# A helical minibinder for HxlR

The starting design is a 65-residue minibinder that lays its first helix across its target, the HTH-type transcriptional activator HxlR from Bacillota, with its second helix touching one edge of the site.

Target sequence: MAKVQNREEICPVTAVQRLIAGKWKIVILWHLSHKTRRFNELQKLLPEVSRGVLTQQLRDLERDGLVHREVYKEVPPKVEYSLTEIGQSFIPVLDVIAKWGKYYINNTRLSPGPDLARTGSAD

Starting binder: MTDEEYGRARNDLIDMEGMALAAVLDDESLSDGEKKRKMKRIEEIYAERLAALFARYLRERGLNQ

Co-folded model of the target and the binder:
């Protein structure tokens, strides 16, 4: 499909922000960039996220065309999440985000481990 | 029940909850309020199922007997 609405161009950074707005969308995409995962595996990687919120974020990513949800008819049913072709094209951006994040942590003494979201959100 | 069997059963319940939640979000006949209520009810049901699974695991390992 051609790019048809080009008279009033949106800022590209704003477009990306709208696409990935959602507290966990970037981190979900990051984990899916490593492999296809089941819902329980994503929940284990994001234990502070309620299952309702995780489902909502995954559905938003699916509707925006970045994530594919596959349902296998077996007993019990198996559901897998993976990146679409467009979602995979975002991987170089994720890599840059991770590289910059490491630089930021090292240069501002921000420690993501012991005193932030992990301890504050765990029940 | 072994630790591995418990882990697999727990993961299966979590996966089933995810599917039930997604089905509610996909239901275009539901208002946003109805979706919130149904999703909360699903979370409650699966919390009960997960607790029952854990209690069964403890009983079969002799930890509550």
């Amino acid at each position: 499909m051609a790019k048809v609405q080009n008279r009033e161009e949106i800022c590209p950074v704003t477009a990306v922000q709208r696409l990935i707005a959602g507290k966990w969308k970037i981190v979900i995409l990051w984990h899916l960039s490593h492999k296809t995962r089941r819902f329980n595996e994503l929940q284990k990687l994001l234990p502070e996220v309620s299952r309702g919120v995780l489902t909502q974020q995954l559905r938003d990513l699916e509707r925006d065309g970045l994530v594919h949800r596959e349902v296998y008819k077996e007993v019990p049913p198996k559901v897998e999440y993976s990146l679409t072709e467009i979602g995979q094209s975002f991987i170089p951006v994720l890599d840059v985000i991770a590289k910059w994040g490491k630089y930021y942590i090292n240069n501002t003494r921000l420690s993501p481990g012991p005193d932030l979201a992990r301890t504050g959100s765990a029940d | 029940m072994t630790d591995e069997e418990y882990g697999r059963a727990r993961n299966d319940l979590i996966d089933m909850e995810g599917m039930a939640l997604a089905a509610v979000l996909d239901d275009e006949s539901l208002s946003d309020g109805e979706k919130k209520r149904k999703m909360k009810r699903i979370e409650e049901i699966y919390a009960e199922r997960l607790a029952a699974l854990f209690a069964r695991y403890l009983r079969e390992r002799g930890l509550n007997q």

Early in helix 1, binder residues N11, I14 and D15 gather around target N40, and D15 forms a salt bridge with target R38. Binder D12 and M19 meet the target's loop prolines, P76 and P77. Farther along, binder L21 and L25 lie against the target helix running from R51 to R59, while binder E17 and D26 pair with those two arginines. From helix 2, M39 and E43 reach target G52.

All structures and outcomes here come from computation, and none from experiment. Each variant is compared with the incumbent, the best design so far, and substituted positions always belong to the binder.

## Along the target helix

The first variant changes L to F at position 25, where the leucine rests against target T55, Q56 and R59. Predicted affinity falls sharply, and the starting design remains the incumbent. The phenylalanine keeps Q56 and R59 but loses T55, and binder D12 separates from target P76. The rigid ring may fit poorly enough to shift the whole helix.

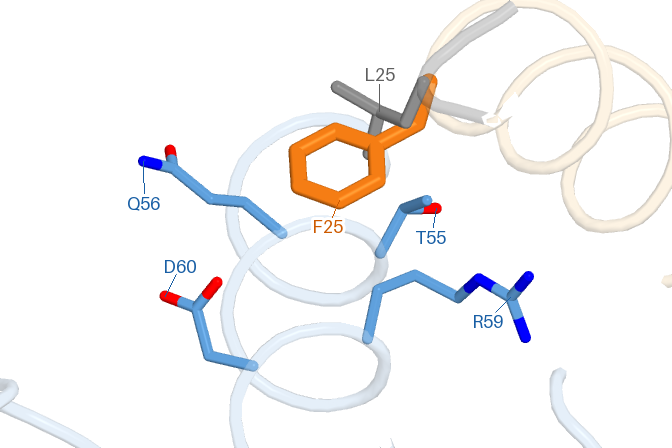
L to F at position 25 beside target T55, Q56 and R59, with the old side chain gray, the new one orange and target residues blue. In every panel, a dashed line is a polar contact in that particular model; the discussion ignores those that don't recur across predictions.

The next variant combines A to L at position 22, D to G at position 26 and L to A at position 50. A22 grazes target T55 and R69, D26 pairs with target R59, and L50, in helix 2, brushes target R51. There is a large fall in predicted affinity, and the set is dropped. No reliable binding mode emerges. Crowding at 22, the missing carboxylate at 26 and glycine's tendency to loosen helices could each contribute.

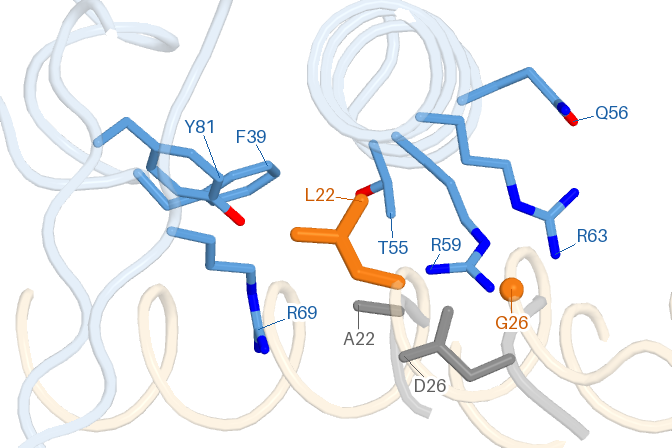
A to L at position 22 and D to G at position 26, overlaid on the incumbent's pose near target T55, R59 and R69.

Another variant changes R to M at position 10, L to E at position 25 and E to M at position 43. R10 sits near target K44, L25 lies on the target helix, and E43 hydrogen-bonds to the backbone of target G52. Predicted affinity falls steeply, so the incumbent stays. The binder's placement becomes uncertain. Putting a charge at a packing position and removing a hydrogen-bond acceptor are both plausible costs, but the substitutions cannot be judged separately.

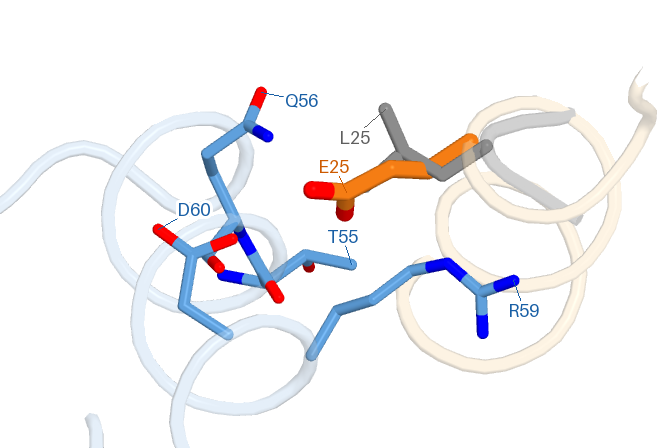
L to E at position 25, overlaid on the incumbent's pose beside target T55, Q56 and R59.

## Around target N40, R51 and G52

N to Y at position 11 comes together with I to S at position 14 and E to I at position 43. N11 touches target N40, I14 fits among target F39, N40 and R51, and E43 bonds to target G52. The combination is discarded after predicted affinity falls far below the incumbent's. With no dependable model of the complex, the cause is open, although isoleucine cannot replace the glutamate's hydrogen bond.

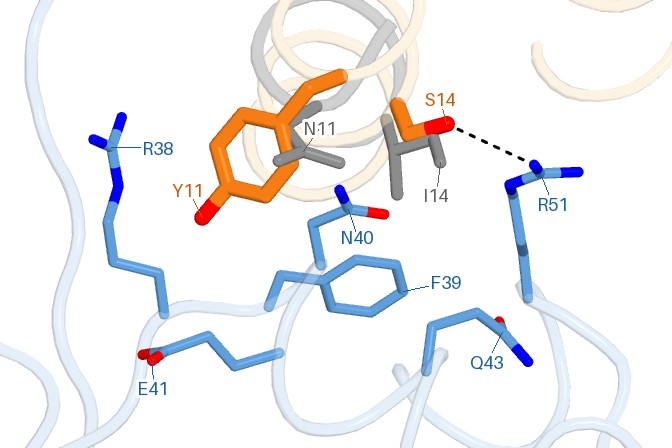
I to S at position 14 and N to Y at position 11, with target F39, N40 and R51.

The following variant carries N to L at position 11, D to N at position 12 and E to I at position 17. The original residues contact target N40, P76 and R51, respectively. Predicted affinity falls, and the incumbent is kept. Each new side chain retains its partner, but the salt bridge to R51 disappears, as does the contact between binder I14 and R51. A looser hold on that arginine may matter, though the changes at 11 and 12 could also be responsible.

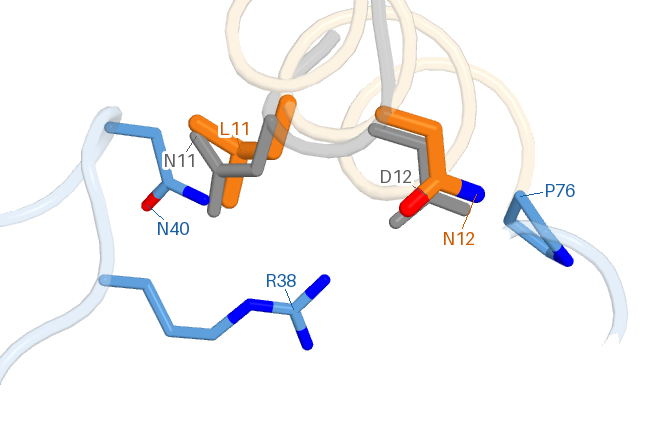
N to L at position 11 and D to N at position 12, near target R38, N40 and P76.

Next come A to V at position 22, E to P at position 28 and E to D at position 43. A22 just reaches target T55 and R69, E28 lies in the binder's loop without a steady partner, and E43 bonds to target G52. The fall in predicted affinity is large, and none is retained. V22 now rests on T55, while D43 makes no lasting contact. Aspartate, shorter by a methylene group, probably cannot reach G52, and the proline may also disturb the loop.

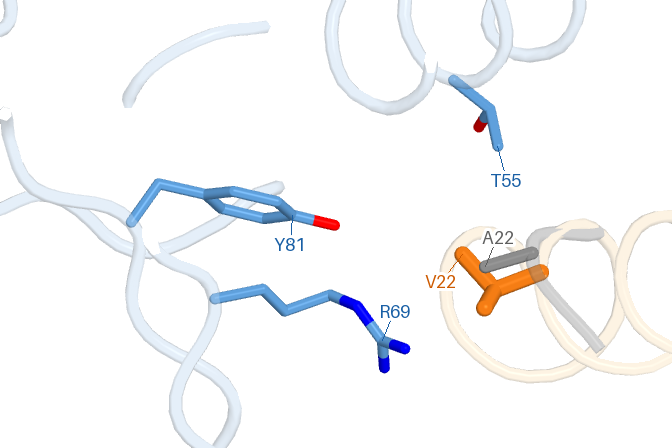
A to V at position 22, with target T55, R69 and Y81.

A single substitution, E to D at position 17, shortens the side chain that lies along target R51 and pairs with its charge. Predicted affinity falls a long way, leaving the incumbent in place. The complex can no longer be modelled with confidence. Keeping the charge is evidently not enough; aspartate's poor helix-forming tendency may matter more than any change to the salt bridge.

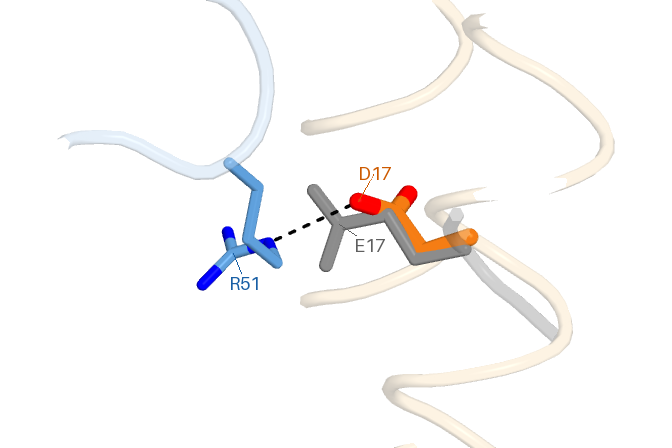
E to D at position 17, next to target R51.

R to Q at position 10 removes a positive charge from beside the positively charged target K44. The variant is set aside, its predicted affinity having fallen sharply. It finds no well-defined position on the target. Relieving repulsion would ordinarily help, so the contacts do not explain this result.

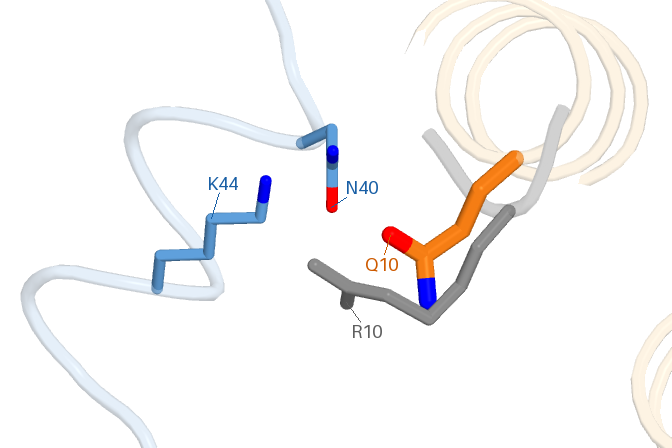
R to Q at position 10, near target N40 and K44.

I to M at position 14 replaces the branched side chain between target F39, N40 and R51 with a longer, flexible one. Predicted affinity falls heavily, and methionine is not adopted. The docking is uncertain, but one reasonable inference is that this space suits a compact side chain.

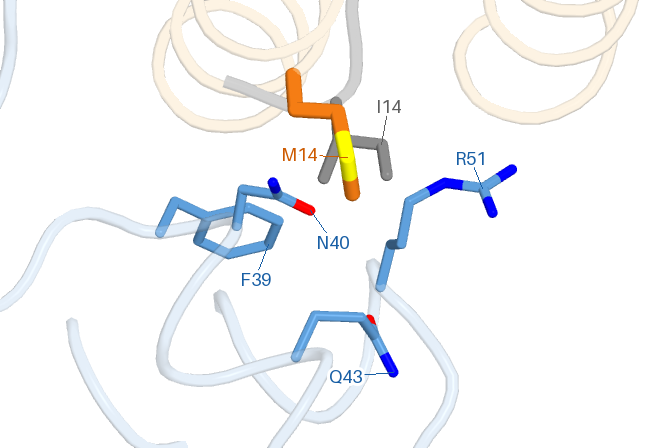
I to M at position 14, among target F39, N40, Q43 and R51.

## The end of helix 1 and the binder's loop

L to T at position 25 puts a smaller, polar residue where leucine spans target T55, Q56 and R59. A large fall in predicted affinity follows, and leucine stays. Threonine touches only R59. Like phenylalanine it misses T55, which suggests that leucine's particular shape and reach suit this surface.

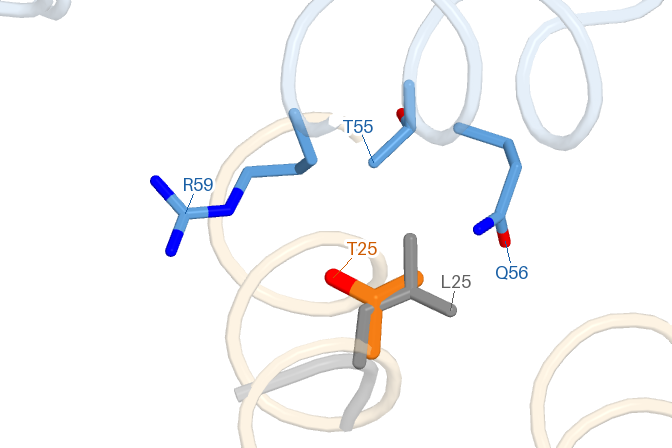
L to T at position 25, facing target T55, Q56 and R59.

D to N at position 27 neutralizes a loop residue with no steady target contact. Predicted affinity is essentially unchanged, so the incumbent is retained. The asparagine also lacks a partner, consistent with this charge mattering little. Binder D12 loses its contact with target P76, at no evident net cost.

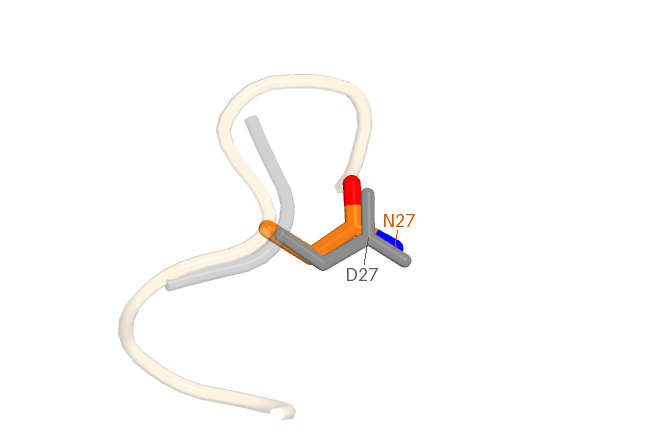
D to N at position 27, with no target residue close enough to show.

## Facing target F39 and the proline loop

G to F at position 18 adds a ring where glycine only skims target F39 and T55. Predicted affinity falls steeply, and glycine is kept. No convincing bound arrangement is found. The light contact at this position probably reflects a close approach of the helix, with little room for a bulky side chain.

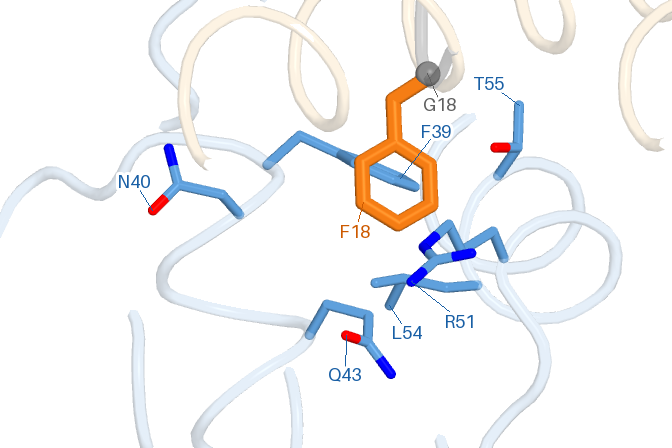
G to F at position 18, overlaid on the incumbent's pose near target F39, R51 and T55.

D to L at position 12 exchanges the acidic residue touching target P76 for a nonpolar one of similar shape. Predicted affinity rises sharply, and this variant becomes the incumbent. Leucine touches the same proline, so the gain probably lies in the quality of the contact. Proline's hydrocarbon ring offers a carboxylate no hydrogen bond to compensate for lost water, whereas leucine can bury nonpolar surface against it. Leucine also favors helices more than aspartate does.

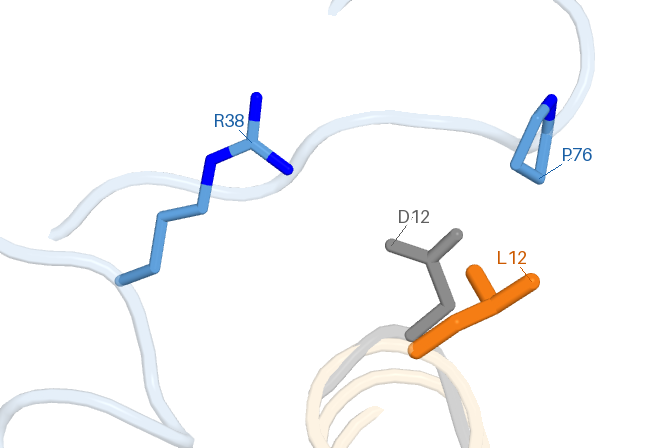
D to L at position 12, beside target R38 and P76.

With L12 in place, the next variant adds I to V at position 14, E to S at position 17 and A to T at position 22. I14 contacts target F39, N40 and R51, E17 forms a salt bridge with R51, and A22 lightly touches target T55 and R69. Predicted affinity rises, and all three substitutions pass into the new incumbent.

V14 keeps F39 and N40 while exchanging R51 for target Q43. S17 only brushes F39 and R51, and T22 settles against R69. The new packing may outweigh what is lost, but no single substitution can be credited. The salt bridge from position 17 is dispensable, at least in this combination.

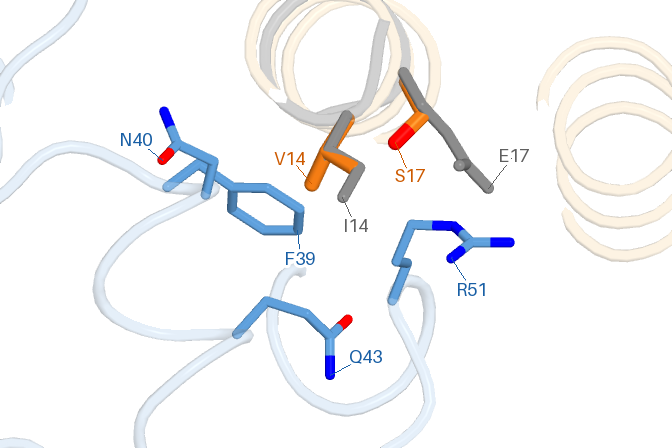
I to V at position 14 and E to S at position 17, with target F39, N40, Q43 and R51.

## From target R38 to R59

On this incumbent, D to P at position 15 is joined by G to L at position 18 and L to I at position 25. D15 pairs with target R38 and hydrogen-bonds to both the side chain and backbone of target N40. G18 skims target F39 and T55, and L25 covers target T55, Q56 and R59. Predicted affinity falls greatly, and the set is rejected. The model yields no trustworthy complex. Proline could distort the helix as well as remove polar bonds, and leucine at 18 could crowd the target.

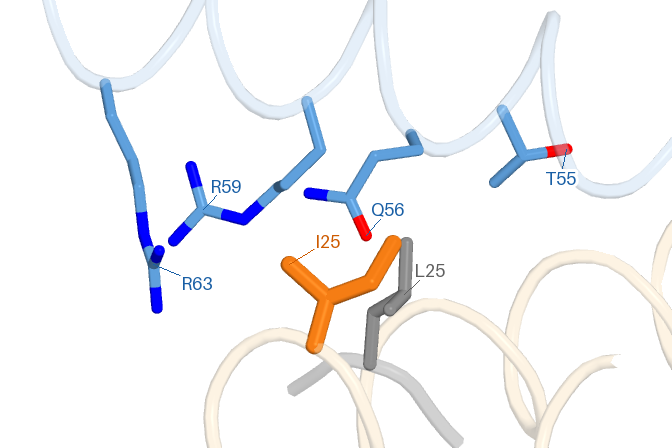
L to I at position 25, near target T55, Q56 and R59.

D to A at position 15 removes just the carboxylate that engages target R38 and N40. This brings a large fall in predicted affinity, so aspartate remains. The binder has no reliable placement. Since alanine is comfortable in a helix, the likely cause is the loss of the salt bridge and hydrogen bonds themselves.

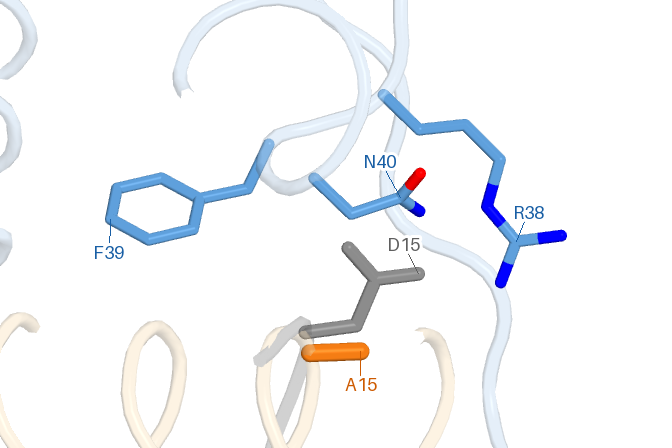
D to A at position 15, overlaid on the incumbent's pose with target R38, F39 and N40.

Another combination makes N to R at position 11, D to A at position 26 and M to I at position 39. In the incumbent, N11 touches target N40 and hydrogen-bonds to target K44, D26 pairs with target R59, and M39 grazes target G52. Predicted affinity falls far, and the incumbent holds. The binding mode is unresolved. Arginine may repel K44, and alanine cannot form the salt bridge, but each substitution's share is unknown.

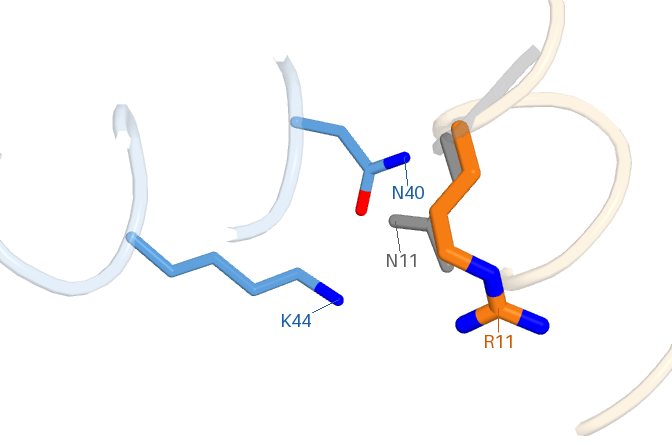
N to R at position 11, overlaid on the incumbent's pose beside target N40 and K44.

L to H at position 25 places a polar ring where leucine meets target T55, Q56 and R59. Predicted affinity falls, and leucine is retained. Histidine contacts Q56 and R59 but misses T55, as phenylalanine and threonine do. That shared loss supports the inference that reaching T55 is part of leucine's value.

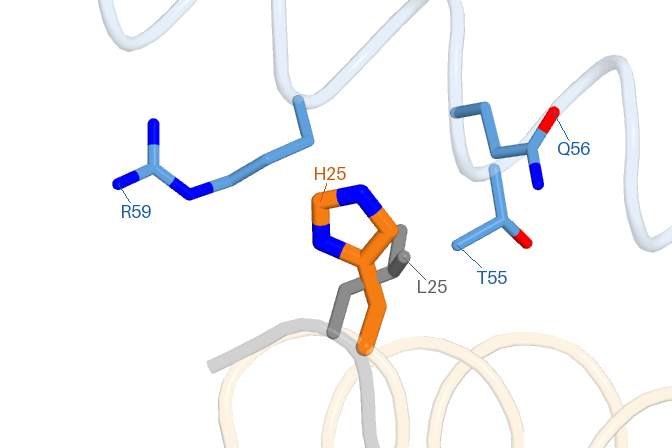
L to H at position 25, against target T55, Q56 and R59.

## The whole interface

The best design overall carries D to L at position 12, I to V at position 14, E to S at position 17 and A to T at position 22. Its predicted affinity is far above the starting design's, and its interface is modelled with confidence.

Final binder: MTDEEYGRARNLLVDMSGMALTAVLDDESLSDGEKKRKMKRIEEIYAERLAALFARYLRERGLNQ

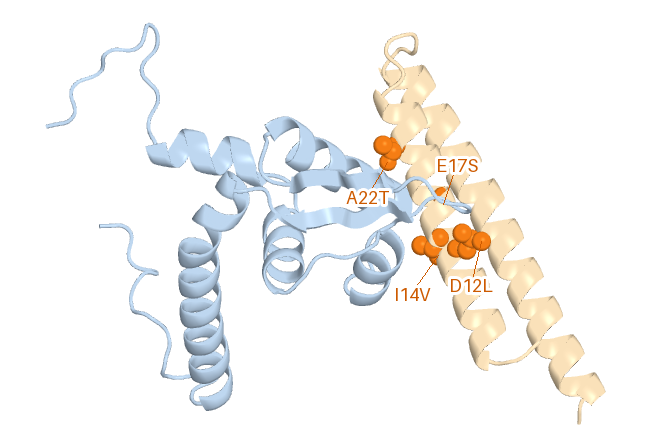
The final complex, with the target pale blue, the binder pale orange and side chains that differ from the start as orange spheres.

Against HxlR, the predictions favor a helix that combines well-placed acidic residues with closely fitted nonpolar ones. Aspartate at binder position 15 anchors target R38 and N40. Leucine at 12, the only individually demonstrated gain, covers target P76, and leucine at 25 spans target T55, Q56 and R59. Compact V14, small S17 and T22 are favored as a group.

The modelled interface also retains binder N11 at target N40 and K44, binder D26 at target R59, and the long glutamate at 43 reaching the target G52 backbone, although these are varied only in combinations. Binder M19, against target P77 and V79, and binder L21, against target R51 and T55, supply nonpolar packing whose alternatives are untested.

The predictions disfavor bulk in place of G18, methionine at 14, aspartate at 17, rings or threonine at 25, and loss of the carboxylate at 15. They also favor keeping R10, for reasons its contacts do not reveal.